Changes to a nanobody against a TetR family regulator

The target was a TetR family transcriptional regulator from Pseudomonadota.

Target sequence: MSDEPTLRADAQKNRVLILSAAEELFLKKGAGVALEEVAKKAGVGIGTLYRRFPTREALFAATSNERFLTLAEKSRMRDAELNPGAAVRMFLEELATYTSTYQSLAASIGTFIKCGTPGCNAITAEGHRLLQRGQEAGTIRRDVTFEDFIYVITAISFAIESGQASQSRIGHLVDLFLNGIAVKAVI

Starting nanobody, numbered sequentially: QVQLVESGGGLVQAGGSLRLSCAASGFTIILFYMAWFRRAPGKEREFVAAIYGDVPITYYTDSVKGRFTISRDHAKNTVSLQMNSLRPEDTAVYYCARAVGFSSSFSSDLAGYWGQGTRVTVSA

In silico complex, binder last:
Amino acid sequence: MSDEPTLRADAQKNRVLILSAAEELFLKKGAGVALEEVAKKAGVGIGTLYRRFPTREALFAATSNERFLTLAEKSRMRDAELNPGAAVRMFLEELATYTSTYQSLAASIGTFIKCGTPGCNAITAEGHRLLQRGQEAGTIRRDVTFEDFIYVITAISFAIESGQASQSRIGHLVDLFLNGIAVKAVI
Amino acid sequence: QVQLVESGGGLVQAGGSLRLSCAASGFTIILFYMAWFRRAPGKEREFVAAIYGDVPITYYTDSVKGRFTISRDHAKNTVSLQMNSLRPEDTAVYYCARAVGFSSSFSSDLAGYWGQGTRVTVSA
Repeated sequence: MSDEPTLRADAQKNRVLILSAAEELFLKKGAGVALEEVAKKAGVGIGTLYRRFPTREALFAATSNERFLTLAEKSRMRDAELNPGAAVRMFLEELATYTSTYQSLAASIGTFIKCGTPGCNAITAEGHRLLQRGQEAGTIRRDVTFEDFIYVITAISFAIESGQASQSRIGHLVDLFLNGIAVKAVI
Repeated sequence: QVQLVESGGGLVQAGGSLRLSCAASGFTIILFYMAWFRRAPGKEREFVAAIYGDVPITYYTDSVKGRFTISRDHAKNTVSLQMNSLRPEDTAVYYCARAVGFSSSFSSDLAGYWGQGTRVTVSA
């Protein structure tokens, strides 16, 4: 009975270790990484891993959900230090970088606004918030929609995944988009 | 108040190694892209390397890939650039930056914060 809070803390620590190890390995080697390799890198037993994540797909989905939650939270945490354009730039670059790094994630990004997971909901809410902030400040055109953000991220991610563009082009492509949606009346 | 302070520059022979460090204060480095740029004599500032995220994703300009390694230490709030197999063309003032994103070209309209720079000289 007195060990239950310690066991919950250890289980949460194990979850964090597993997801960190999985994300690093998926980034380097793709979604086909063996679960045994993840368990070894996380420093947990393979049985502990399987109880939490019975399949590679379940582990990848959990990793993606946590990353989306983290991206949305970090965007909110830095918002006070950034003007609306800079906040949108960082959000788009981070999301495009993430979605272009993992195989098959680029193919599904067009539907992630409808996926209903906490991570997808958080990214969608943050994207809408940032867009509204820029439009209310008069720095982003009022005819821009959140779907436009998704279309651009999708296009960038496919270009990189196909090998037609390098990840070093993400910043340049986002910059071109942002210059296209900026309100020109200020000039 | 955001400050970036570079250290670790100096004179080194070609083929040698040097480790640059950037101490950040006034913000938490994990929330932002952190980058190194350099300016060679008579040239414009150019991108060298960047690091992003908790599971670090790194970017390098082609001329340093495989020789330079960017890293960070969250506890010390520092970013480092390990420079191996140095060449005379690596001679430059190296700047640490907090960036909104990364790019092969830097836009002053979206300028992050810059350090004062640390000089690296690679002799033949």

All structures and binding effects here were model predictions, and experiments might show otherwise.

The first mutant was F27G+Y52L+D54E+L110H. Binder Phe27 grazed target Glu81, Tyr52 lay against target Glu94, Asp54 formed a salt bridge with target Lys74, and Leu110 met target Arg89. Given these changes, the model expected greatly diminished binding. No reliable pose emerged to explain why, and the starting sequence remained the working design.

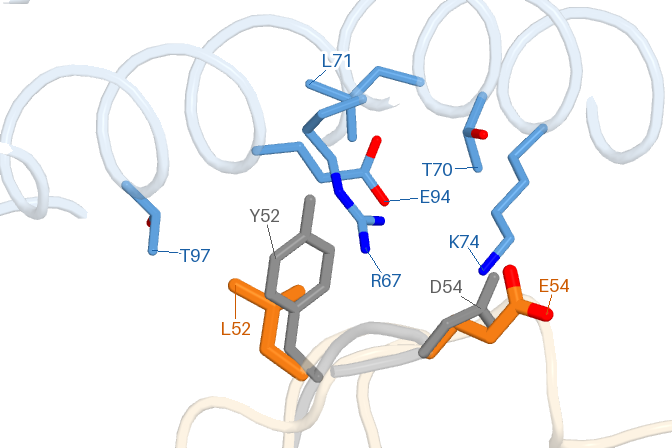
Y52L and D54E overlaid on the earlier pose near target Lys74 and Glu94, with old side chains gray, new ones orange and target residues blue. Throughout, dashed lines are the polar contacts of just the one model drawn; the discussion ignores those that don't recur across predictions.

F27M+F32V+V55I+L110R revisited binder Phe27 and Leu110, and also replaced Phe32, which rested on target Arg78 and Met90, and Val55, beside target Glu23 and Glu24. The predicted effect on binding was a large reduction. The pose was uncertain, though shrinking Phe32 may have removed useful packing.

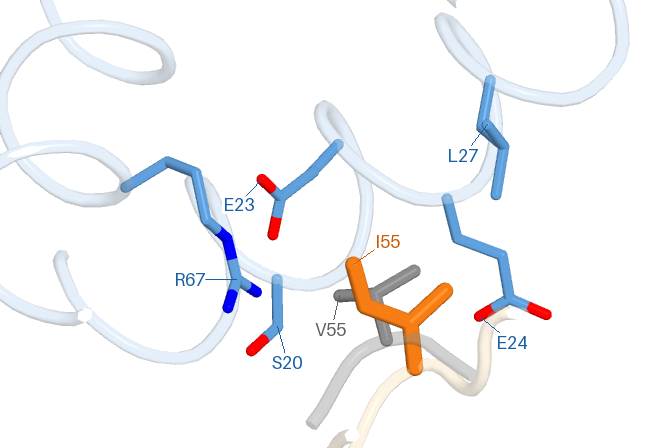
V55I overlaid on the earlier pose near target Glu23, Glu24 and Leu27.

In A99K+L110R, the original alanine brushed target Met90 and the leucine touched target Arg89. Engagement was predicted to be severely impaired. The binder could not be placed reliably, perhaps because target Arg89 repelled the added positive charge.

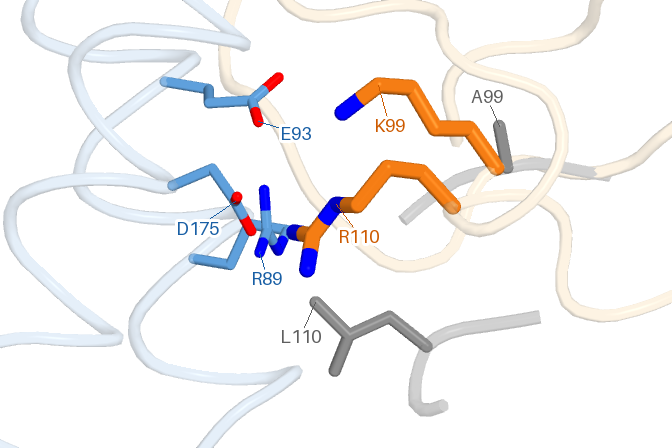
A99K and L110R overlaid on the earlier pose near target Arg89 and Glu93.

G101S+F102L altered CDR3, where Gly101 skimmed target Glu93, while Phe102 made a backbone hydrogen bond to that glutamate and touched target Ser168. Versus the working design, this mutant was predicted to bind better, and it was carried forward. Ser101 reached target Arg89, and Leu102 settled against target Glu93, Ile170 and Gly171, suggesting that leucine fitted between these helices more easily than a ring. Binder Tyr33 gained a hydrogen bond to target Glu93, although Tyr59 lost its bond to target Thr97 and Leu110 left target Arg89.

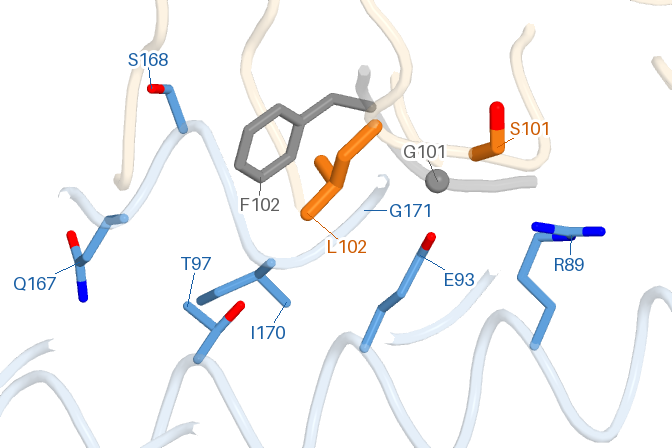
G101S and F102L with target Arg89, Glu93, Ile170 and Gly171.

Y33W replaced the CDR1 tyrosine that touched target Met90 and bonded to Glu93. The model expected diminished binding. Tryptophan covered target Met90, Glu94 and Thr97, but the tyrosine's hydrogen bond disappeared and binder Leu102 left target Ile170 and Gly171. Those losses apparently outweighed the new contacts.

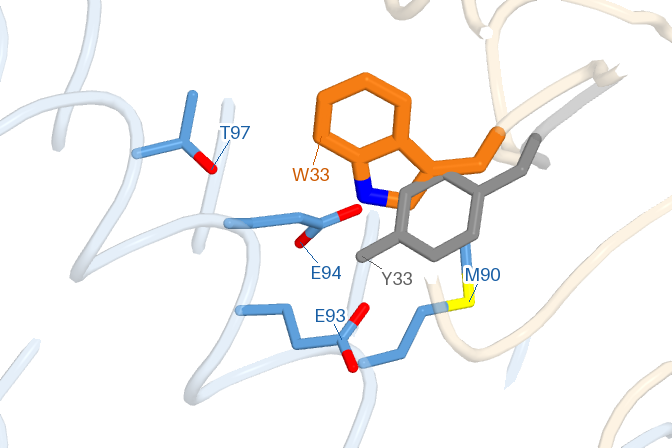
Y33W with target Met90, Glu93, Glu94 and Thr97.

I57H changed a CDR2 residue lying against target Thr97. The computed effect was a large reduction in binding, with no dependable pose. A polar ring probably substituted poorly for isoleucine's aliphatic packing.

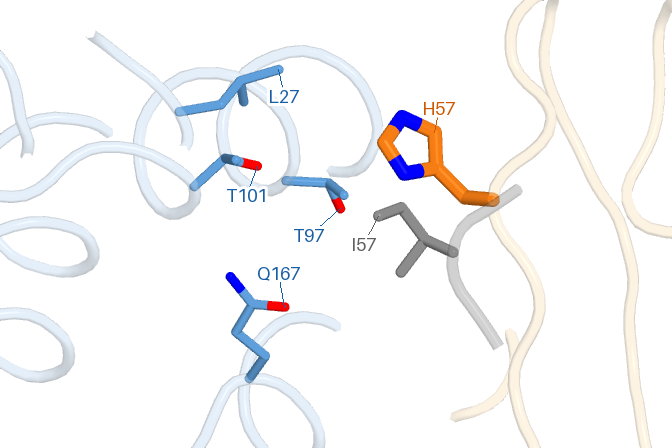
I57H with target Leu27, Thr97 and Thr101.

Before V55I+L102P, the valine touched target Leu27, and the leucine touched target Glu93, Ile170 and Gly171. With both changes, predicted engagement was impaired. Ile55 met target Arg67, Pro102 kept only target Glu93, and binder Tyr33 lost its hydrogen bond. Proline may have been too short and constrained for this site.

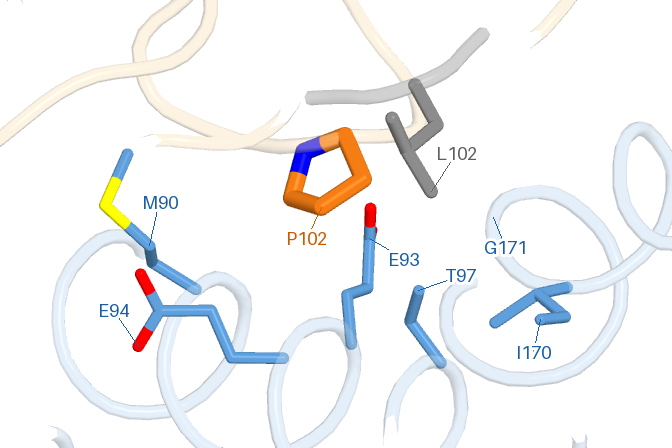
L102P with target Glu93, Ile170 and Gly171.

F32N+Y59T+R98N+L102R spanned all three binding loops. Phe32 had contacted target Arg78, Glu81 and Met90; Tyr59, target Gln167 and Ser168; and Leu102, the patch around target Gly171. Arg98 had formed a salt bridge with target Glu81. The mutant was predicted to bind far worse than the working design. Its placement was unresolved, but losing aromatic packing and a charge pair was plausibly costly.

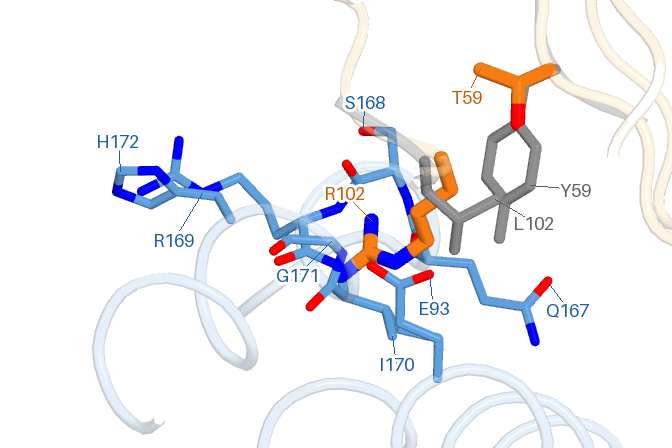
Y59T and L102R overlaid on the earlier pose near target Glu93, Gln167 and Ser168.

F32Y+V100L enlarged that same phenylalanine and a valine resting on target Leu82. The model expected weaker binding. Tyr32 added a hydrogen bond to target Glu81, but Leu100 made only glancing contacts and Leu102 withdrew from target Ile170 and Gly171. New hydrogen bonds, here and elsewhere, seemingly did not repay the lost packing.

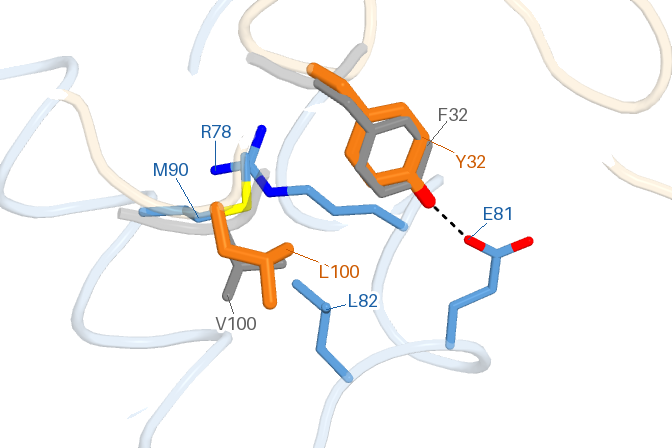
F32Y and V100L with target Arg78, Glu81, Leu82 and Met90.

Next came I30S+Y52N+V55L+S103A. The Ile30 backbone had bonded to target Lys74, Tyr52 had bonded to target Thr97, Val55 had touched target Leu27, and Ser103 had lacked a steady partner. The predicted effect was a large improvement, and this became the working design. Ser30 hydrogen-bonded to target Lys74 and Leu55 nestled against target Arg67, Thr97 and Tyr98, while Asn52 and Ala103 made only light contact. Leucine's longer reach offered one explanation, though no change was tested alone.

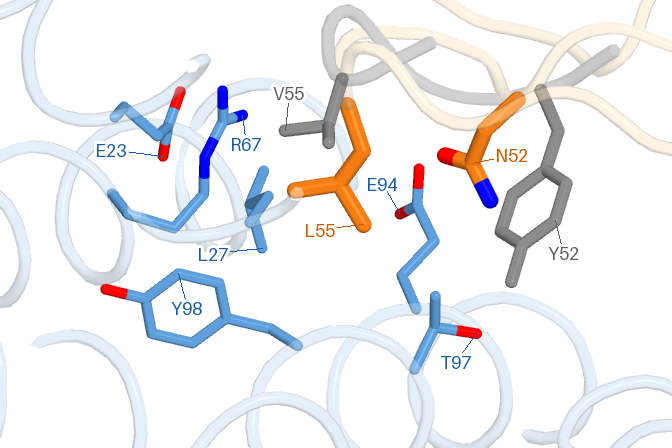
Y52N and V55L with target Arg67, Glu94, Thr97 and Tyr98.

G53K+R98K replaced a glycine grazing target Glu94 and the arginine paired with target Glu81. Modelled engagement was severely impaired, leaving no trustworthy pose. Lysine may have crowded the glycine's site or failed to reproduce arginine's bonding geometry.

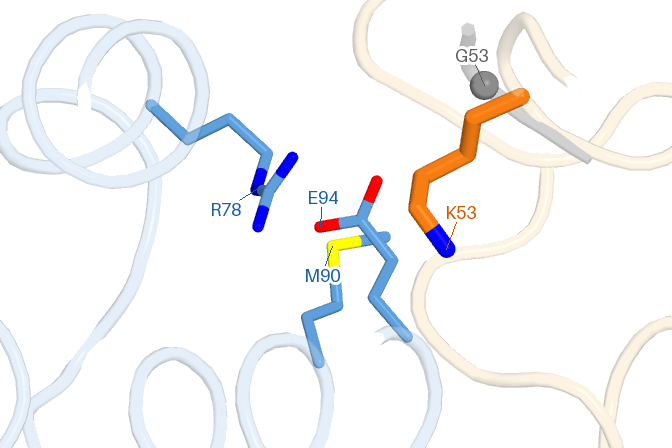
G53K with target Arg78, Met90 and Glu94.

In L31I+S101G, the outgoing leucine lay on target Lys74 and Met77, and the serine on target Arg89. Versus the working design, predicted binding was far worse. Ile31 kept both contacts and added target Arg78, Gly101 only skimmed the surface, and binder Leu55 lost target Thr97. Glycine may have loosened CDR3, but these modest shifts did not explain so large a drop.

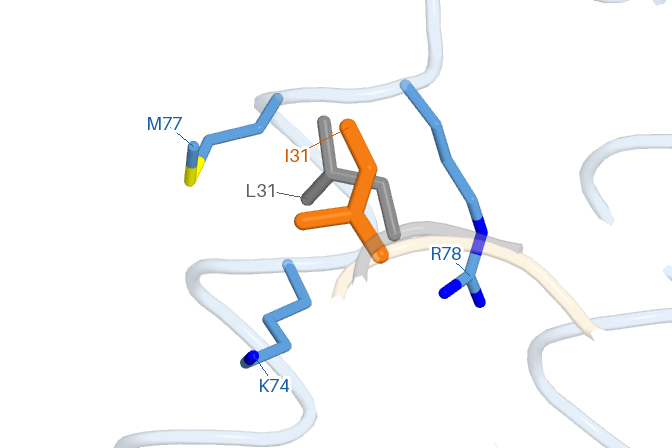
L31I with target Lys74, Met77 and Arg78.

Y33T+D54T+R98Q+L102I changed Tyr33 and Leu102, both hydrogen-bonded to target Glu93, along with Asp54 and Arg98, then salt-bridged to target Arg67 and Glu81 respectively. The model expected greatly diminished binding and found no convincing pose. Removing several polar anchors together was a likely cause.

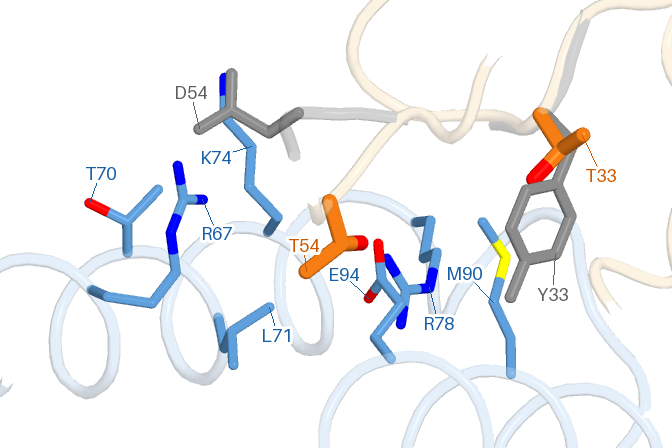
Y33T and D54T overlaid on the earlier pose near target Arg67, Lys74 and Met90.

S105I changed a CDR3 serine with no lasting target contact. The predicted effect on binding was an improvement, and the change joined the working design. Isoleucine had no steady partner either, so contacts did not explain the gain.

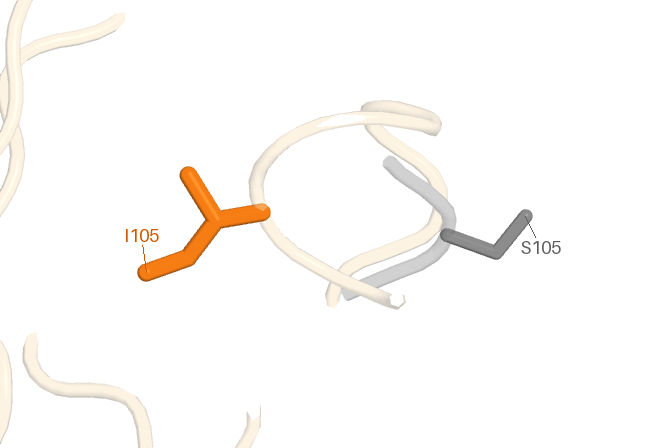
S105I, with the old binder overlaid on the new pose and no target residue near enough to draw.

V100N put a polar amide in place of the valine against target Leu82. Predicted engagement was roughly preserved, and the working design kept valine. Asparagine held the same contact, suggesting that compact size mattered more here than hydrophobicity.

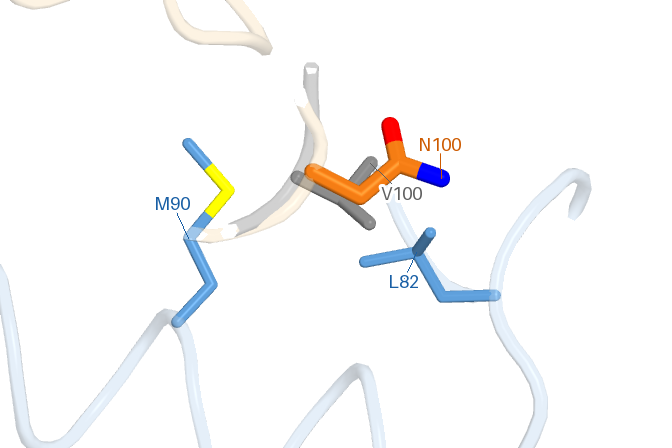
V100N with target Leu82 and Met90.

Before L55V+S101G+A103P+S107D, Leu55 touched target Arg67, Thr97 and Tyr98, Ser101 brushed target Arg89 and Glu93, Ala103 met target Gly171, and Ser107 had no stable partner. The mutant was predicted to bind far worse. Val55 retained only target Arg67, Pro103 lost contact, and Ser30 lost its bond to target Lys74. This was consistent with position 55 needing leucine's reach, without isolating it.

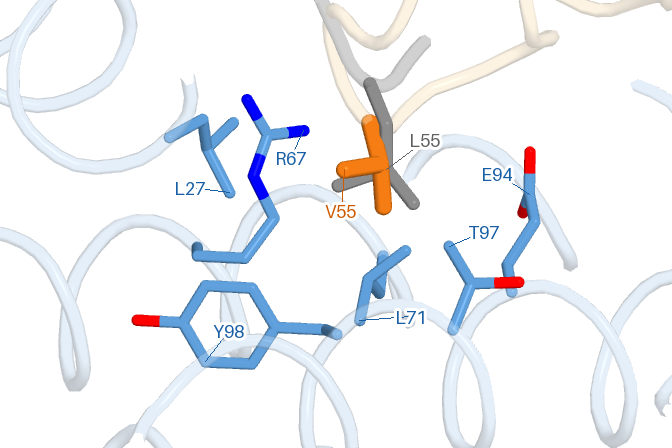
L55V with target Arg67, Thr97 and Tyr98.

P56V+V100E replaced a proline on target Glu23 and Leu27 and the valine on target Leu82. The model expected diminished binding. Val56 met target Glu24 instead, while Glu100 kept the valine's contact. Lost proline packing, or repulsion from nearby target Glu81, could have been responsible.

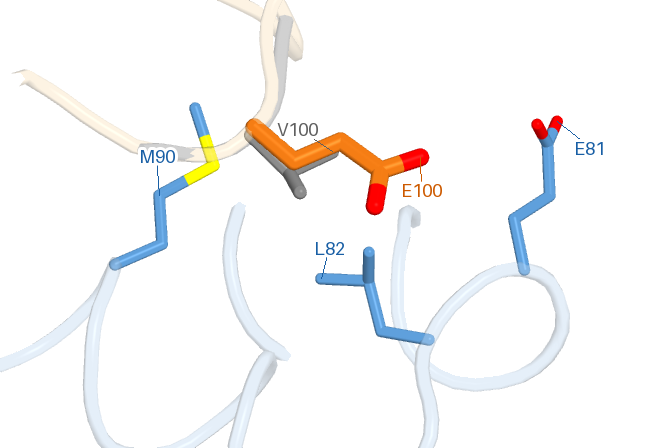
V100E with target Glu81, Leu82 and Met90.

D54Y replaced an aspartate that touched target Lys74 and held target Arg67 through a salt bridge and a backbone hydrogen bond. The predicted effect was a reduction in binding. Tyrosine spread across target Arg67, Thr70, Leu71 and Lys74 but made neither polar interaction, suggesting that this basic patch preferred negative charge to bulk.

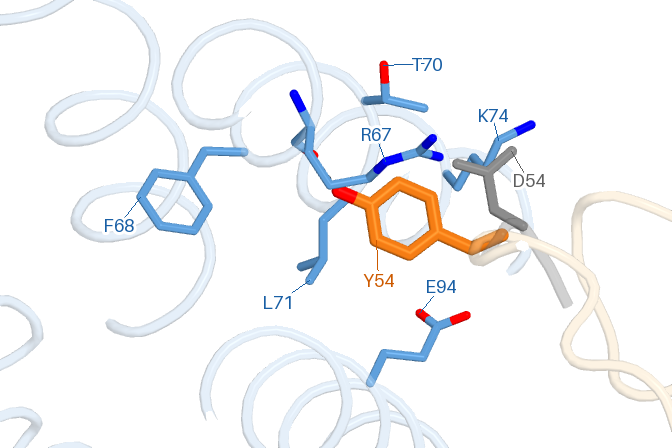
D54Y with target Arg67, Thr70, Leu71 and Lys74.

The best design carried I30S+Y52N+V55L+G101S+F102L+S103A+S105I. It was predicted to bind far better than the start, with a confidently modelled interface.

Final sequence: QVQLVESGGGLVQAGGSLRLSCAASGFTISLFYMAWFRRAPGKEREFVAAINGDLPITYYTDSVKGRFTISRDHAKNTVSLQMNSLRPEDTAVYYCARAVSLASIFSSDLAGYWGQGTRVTVSA

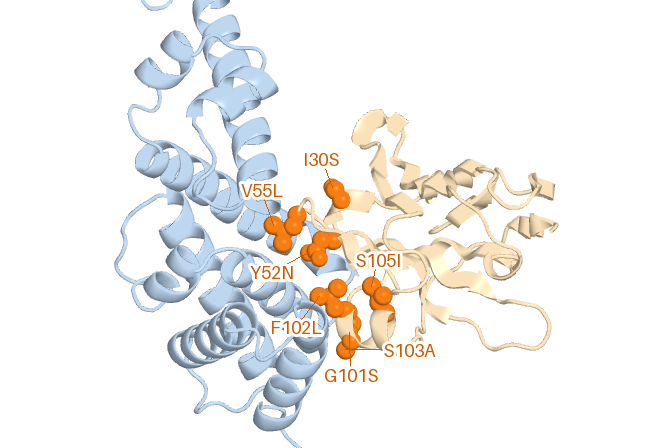
The final complex, with the target pale blue, the binder pale orange and changed side chains as orange spheres.

Overall, the predictions favored polar anchors surrounded by closely fitted packing. The binder's anchors were acidic Asp54 against target Arg67, basic Arg98 against target Glu81, and the hydroxyl-bearing Tyr33 and Ser30 against target Glu93 and Lys74. For packing, they favored Leu31 and aromatic Phe32 along the target helix from Lys74 to Glu81, and nonpolar Leu55, Pro56 and Ile57 around target Leu27, Thr97 and Tyr98. In CDR3, they favored a compact, neutral residue at 100, Ser101 together with Leu102 near target Glu93, and, for unclear reasons, Ile105. They disfavored tryptophan at binder position 33, tyrosine at 54 and histidine at 57. Mutants with glycine restored at 101, proline at 102 or 103, or a replacement for Arg98 or Leu110 also fared poorly, though always alongside other changes.